Client: The target is a bacterial DUF433 domain-containing protein.

Target sequence: MRFTRITVNPRQMGGVPCIRGLRMPVATVVGMVADGMSVDEILREHPTLEAEDIREALRYAAEAVRERMIPLEA

Starting binder: SSPAERRARAILGAILSALKAAAKRVEERGSETEAYEREIERLQDDATRGFIAFDRYLETGDEDTLSFFDQF

In silico complex, binder last:
């Protein structure tokens, strides 16, 4: 319930957390932010994403890293 | 984007790159050493705090939320 935009489906991309069932792993979104892409650049490159997806991906990654479930691989 | 935002993104990238490298070294060695465990814990804490700070920044637009990144 805390993460309404994160989906985990064992039949999609090996079950890695993805954005709203898209073929877009949380790790990929976090990687784009960390690589220096602005929100506007990310949305331009990936028009199916929304600004709130990026925020939720960051919150999800924070919780996953704290719990030692590192979302660094897509 | 502002200079503070650009700096925060660069620092976040460096933290994540270091964490990825540490995770890969653990995978290659098959087990963690005590030194690697402490390094990973520090990097995990930095990443967690950085993600939270940047999330707050994206929500509010307030550059004061990026103060976490001043320590780097």
């Amino acid at each position: 319930m805390r993460f309404t935009r994160i989906t985990v489906n064992p039949r999609q991309m090996g079950g890695v957390p993805c954005i709203r069932g898209l073929r877009m792993p949380v790790a990929t979104v976090v990687g784009m932010v960390a690589d220096g892409m602005s929100v506007d650049e990310i949305l331009r490159e990936h028009p199916t994403l929304e600004a709130e997806d990026i925020r939720e991906a960051l919150r999800y990654a924070a919780e996953a890293v704290r719990e030692r479930m590192i979302p660094l691989e897509a | 984007s502002s200079p503070a935002e650009r700096r925060a993104r660069a620092i976040l990238g460096a933290i994540l790159s270091a964490l990825k490298a540490a995770a890969k070294r653990v995978e290659e060695r098959g087990s963690e050493t005590e030194a690697y465990e402490r390094e990973i814990e520090r990097l995990q804490d930095d990443a967690t705090r950085g993600f939270i700070a940047f999330d707050r920044y994206l929500e509010t637009g307030d550059e004061d939320t990026l103060s976490f990144f001043d320590q780097f």

Consultant: All structures and binding outcomes here are computational predictions, and none has been measured.

Client: The first candidate combines F51I and D55G in the binder's second helix. F51 rests against target V30, L58, A61 and A62, while D55 forms salt bridges with target R55 and R59. True or false: these edits favor binding.

Consultant: False; they are predicted to disfavor it. No reliable bound structure emerges, so the cost of each edit is unclear.

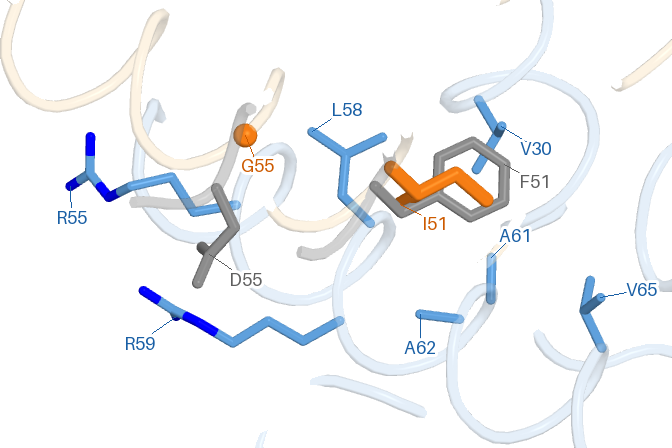
F51I and D55G near target V30, R55, R59 and A62, with old side chains gray, new ones orange and target residues blue. The close-ups each come from a single predicted structure, whose polar contacts are dashed; only those that persist from model to model count as bonds in the text.

Client: Binder E59 makes a salt bridge with target R55. Is the binder improved by E59H?

Consultant: It appears not; predicted binding worsens. The histidine's placement is uncertain, but a mostly neutral ring may partner arginine less well than glutamate does.

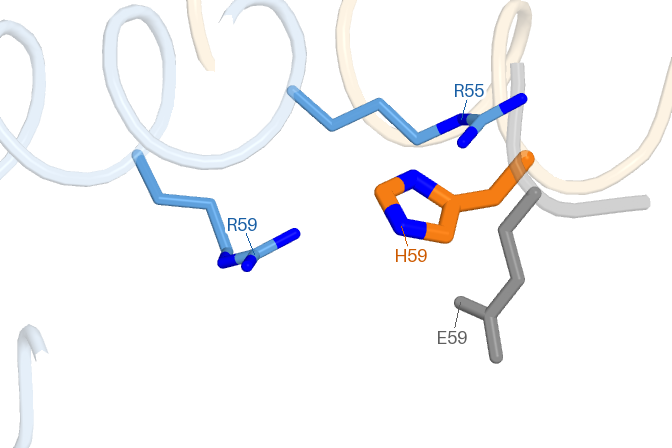
E59H beside target R55 and R59.

Client: Binder K20, in the first helix, touches target L72, and binder D55 pairs with the two arginines. Would you expect K20D with D55L to loosen the hold?

Consultant: Yes, the modelled hold loosens. One edit reverses a charge and the other puts a hydrophobic group beside arginines, but without a dependable structure or separate edits, neither can be blamed.

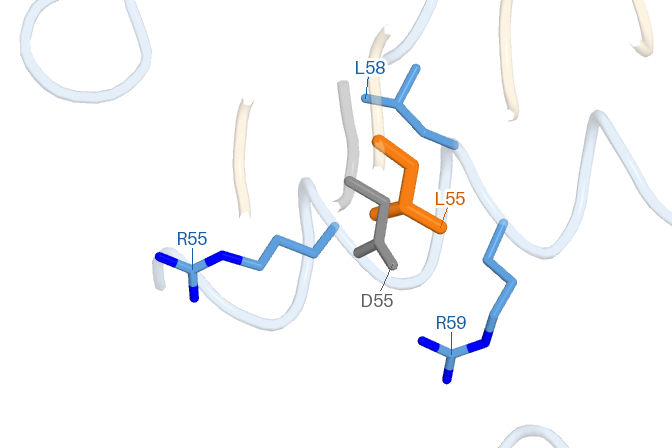
D55L among target R55, L58 and R59.

Client: Binder L16 grazes target V30, A34 and L72, and binder L19 leans on that same L72. Is L16Y with L19R bad news?

Consultant: Yes, it is bad news for predicted binding. The new contacts are unresolved, though larger, more polar residues may suit this hydrophobic patch poorly.

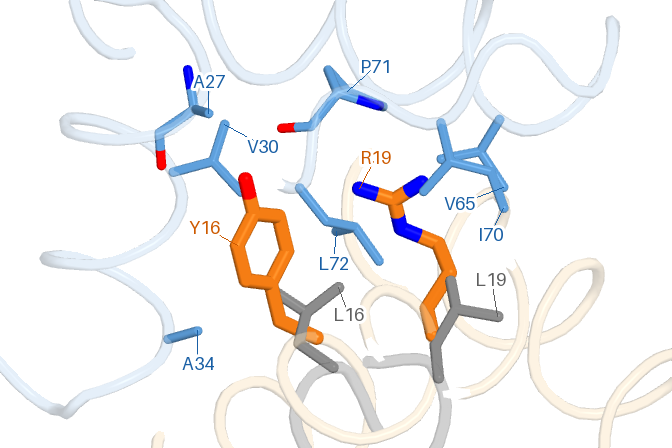
L16Y and L19R laid onto the earlier design's pose, near target V30, A34, V65 and L72.

Client: What happens with F51I alone, replacing the ring that meets target V30, L58, A61 and A62?

Consultant: Binding is expected to deteriorate, so the starting binder remains the baseline. There is no trustworthy pose to explain it; isoleucine, which branches next to the backbone, may fit this helical site badly.

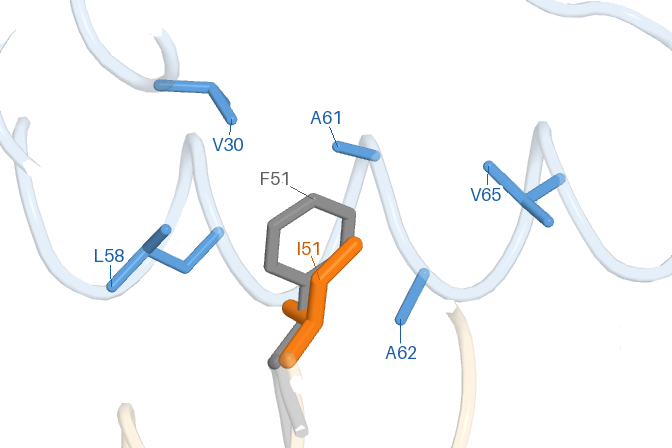
F51I facing target V30, L58, A61 and A62.

Client: The next candidate pairs F51L at that site with T48S. Binder T48 hydrogen-bonds to the backbone of target A62 and touches A62 and R66. True or false: the pair favors binding.

Consultant: True, by a large predicted margin, and both edits enter the baseline. S48 keeps the threonine's contacts and adds a hydrogen bond to target R66. L51 retains target A61 and A62 but gives up V30 and L58. Elsewhere, binder L19 and Q44 gain contacts with target V65, binder I52 reaches target R59, and binder K20 leaves target L72. Smaller side chains may let the helix settle better, though neither edit can take the credit alone.

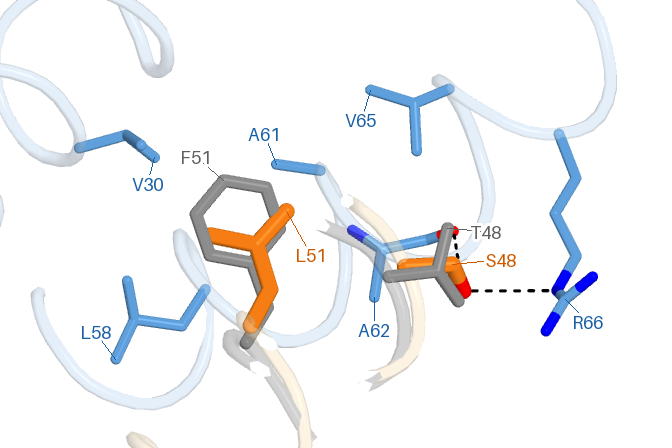
T48S and F51L with target L58, A61, A62 and R66.

Client: Binder R9 hydrogen-bonds to the target backbone at V33 and M37 and lies against G36. Binder L51 covers target A61 and A62. Is the baseline improved by R9N with L51I?

Consultant: It appears not; computed binding worsens sharply, with no credible pose. Asparagine may be too short to reach the backbone, and isoleucine is already suspect at 51, but their effects cannot be separated.

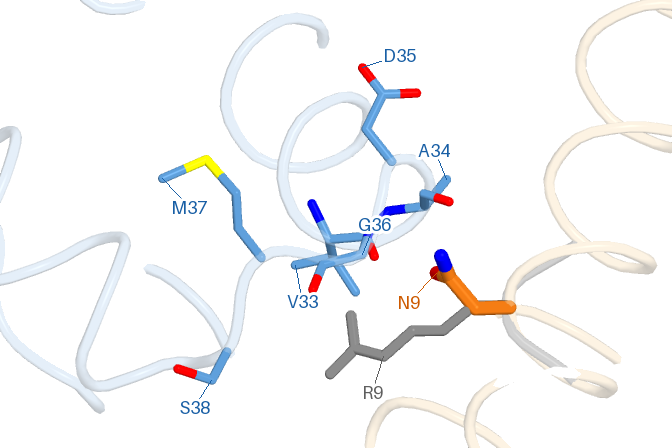
R9N laid onto the earlier design's pose, near target V33, G36 and M37.

Client: Would you expect E59Q, which neutralizes the glutamate paired with target R55, to loosen the hold?

Consultant: Yes, the predicted hold loosens greatly. Q59 still touches target R55 but cannot form a salt bridge. Binder D55 also loses its bridge to that arginine, and binder I52 loses target R59. The negative charge may help seat this end of the helix.

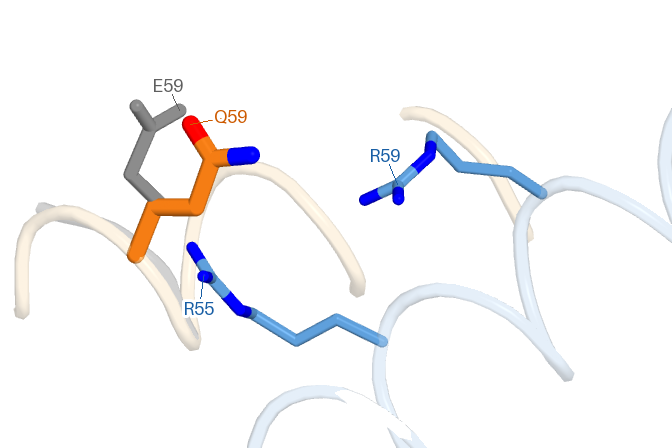
E59Q beside target R55 and R59.

Client: Binder A23, in the first helix, touches target M69. Is A23Y bad news?

Consultant: No, neither good nor bad in the prediction, so alanine stays. The tyrosine trades target M69 for R68 and L72, plus a hydrogen bond to the backbone of target V65. These new contacts apparently bring no net benefit.

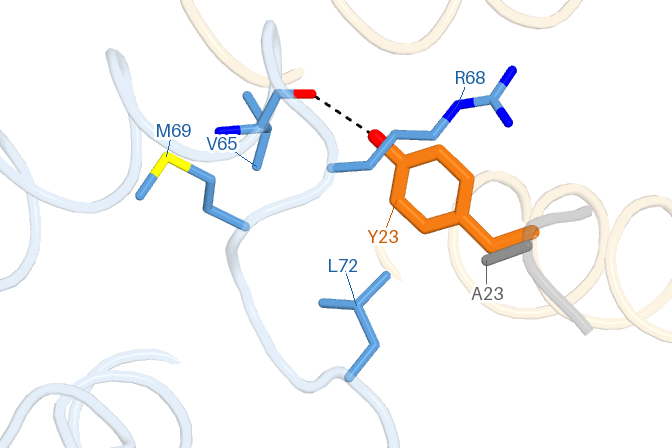
A23Y among target V65, R68, M69 and L72.

Client: Binder D55 bridges to target R55 and R59 and touches target L58. What happens when the binder carries D55S?

Consultant: Predicted binding stays about level, and the baseline keeps aspartate. Both bridges disappear, as does the one from binder E59. However, S55 hydrogen-bonds to the backbone of target R55 and still touches target L58, which binder L51 now reaches too. Those gains may compensate, suggesting that salt bridges alone do not explain this region's preferences.

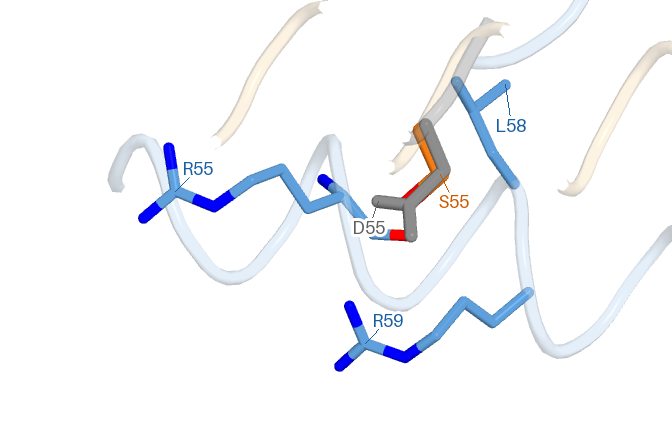
D55S with target R55, L58 and R59.

Client: True or false: replacing that same arginine-paired aspartate through D55W favors binding.

Consultant: False; it is predicted to disfavor binding strongly. Tryptophan touches the same three target residues without the salt bridges. Binder L58 gains contact with target L58, while binder I52 loses target R59. Since serine is tolerated, the likely trouble is bulk with no compensating polar bond.

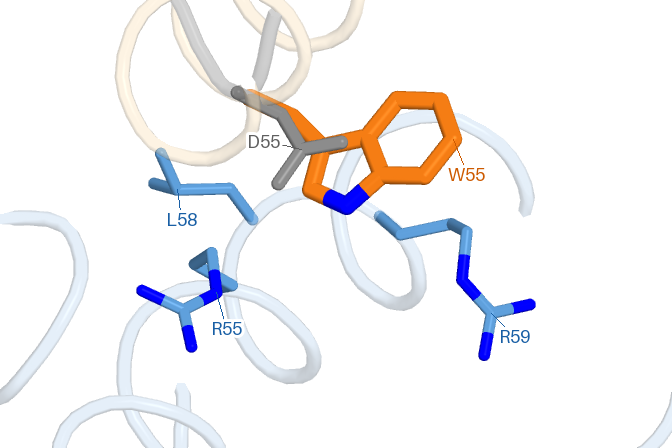
D55W with target R55, L58 and R59.

Client: Is the binder improved by R9L, replacing the arginine that bonds to the target backbone at V33 and M37?

Consultant: It appears not; modelled binding is much worse. The binder cannot be placed reliably, but leucine's side chain has no hydrogen-bond donor, which plausibly matters beside exposed backbone.

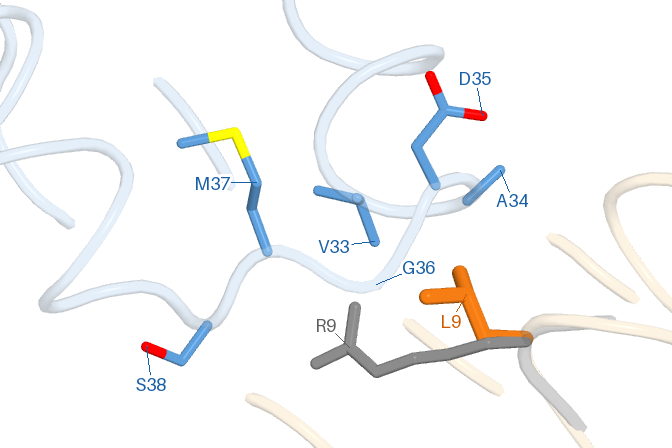
R9L laid onto the earlier design's pose, near target V33, G36 and M37.

Client: Binder L12, in the first helix, has no consistent target contact. Would you expect L12F to loosen the hold?

Consultant: Yes, the computed hold is far looser. F12 reaches target A34, and binder L51 gains target V30 and L58. However, binder R9 loses its bond to target M37, and binder I52 leaves target R59. The ring may shift the binder away from more useful contacts.

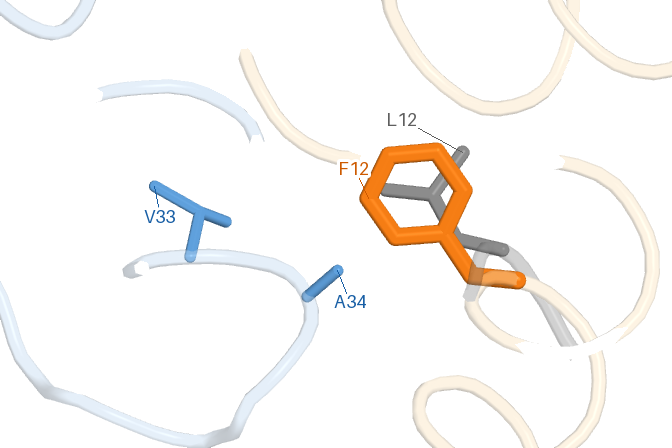
L12F near target V33 and A34.

Client: Binder L19 sits against target V65 and L72, and binder E59 pairs with target R55. Is L19V with E59L bad news?

Consultant: Yes, very bad news for predicted binding. V19 keeps only target V65, and L59 touches target R55 without a salt bridge, although binder Q44 gains target M69. The other edits at 59 make the lost glutamate a plausible cause, but the shorter valine may contribute.

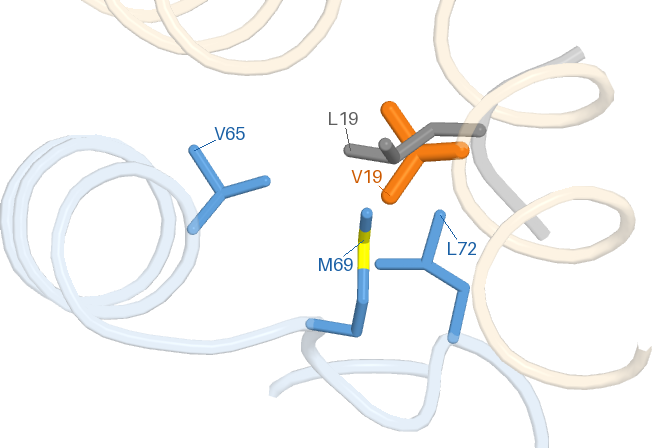
L19V near target V65, M69 and L72.

Client: Binder G13 only brushes target A34. What happens with G13W?

Consultant: Binding is expected to deteriorate. W13 and binder L12 both press against target A34, and binder D55 gains a backbone hydrogen bond with target R55. These contacts do not explain the decline.

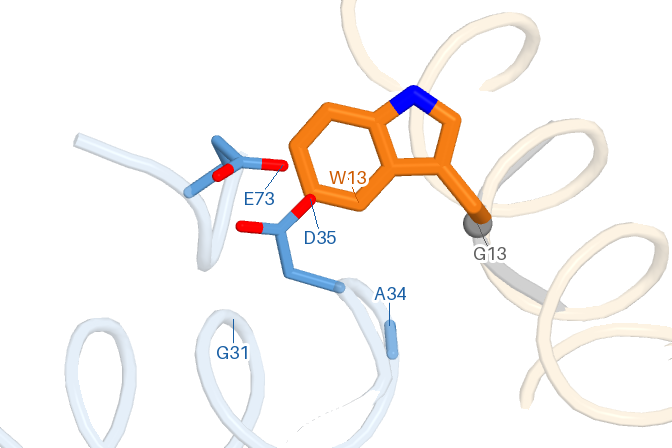
G13W near target G31, A34 and D35.

Client: Binder R9 has those bonds to the target backbone at V33 and M37, and rests on G36. True or false: R9Q favors binding.

Consultant: True; predicted binding improves, and Q9 joins the baseline. Glutamine makes the same contacts, so they do not account for the gain. Its amide may supply the hydrogen bonds with less flexibility to sacrifice than arginine and more reach than asparagine.

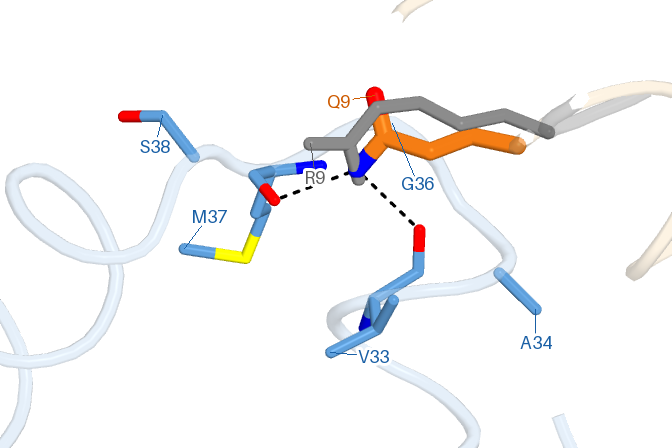
R9Q beside target V33, G36 and M37.

Client: Binder S48 hydrogen-bonds to target R66 and the backbone of target A62. Is the baseline improved by S48K?

Consultant: It appears not; predicted binding worsens greatly. Lysine touches both residues but makes neither hydrogen bond. Binder D45 loses its salt bridge to target R66, and binder I52 loses target R59. Binder R49 also ceases to sit near the like-charged R66, but any relief seems outweighed by putting a long, positive side chain in a snug site.

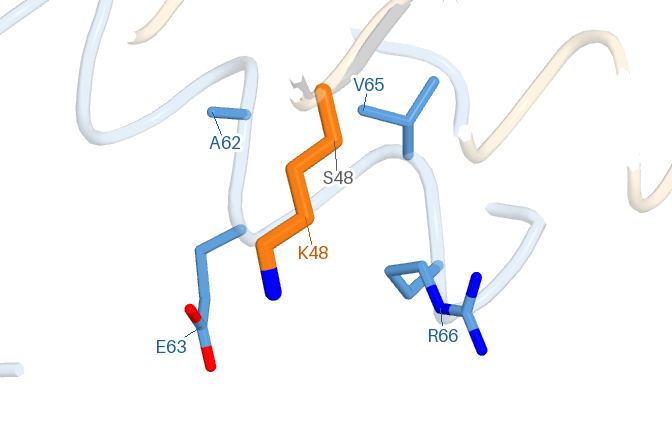
S48K near target A62, V65 and R66.

Client: Which design ranks best overall?

Consultant: The one carrying R9Q, T48S and F51L, which is predicted to bind far better than the start.

Final binder: SSPAERRAQAILGAILSALKAAAKRVEERGSETEAYEREIERLQDDASRGLIAFDRYLETGDEDTLSFFDQF

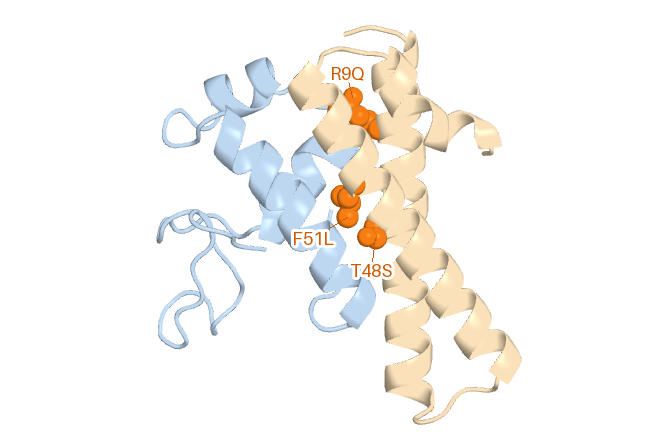
The whole final complex, with the target pale blue, the binder pale orange and the side chains changed by R9Q, T48S and F51L as orange spheres.

Client: What does this target want from a binder?

Consultant: The predictions favor a second helix fitted closely against target A61, A62 and R66, with a small hydrogen-bonding serine at binder position 48 together with leucine at 51. Around them, binder Q44 bonds to the backbone of target V65, and binder D45 pairs with target R66. Hydrophobic binder residues I52, F54 and L58 cover target A62, V33 and V39, respectively. Facing target R55 and R59, the preference is for glutamate at binder position 59 and a small polar residue, aspartate or serine, at 55.

On the first helix, the predictions favor glutamine at 9 to bond with the target backbone, and keeping leucines at 16 and 19 against target L72 and V65. They argue against large aromatics at binder positions 12, 13 and 55, leucine at 9, lysine at 48, isoleucine at 51, and giving up the negative charge at 59.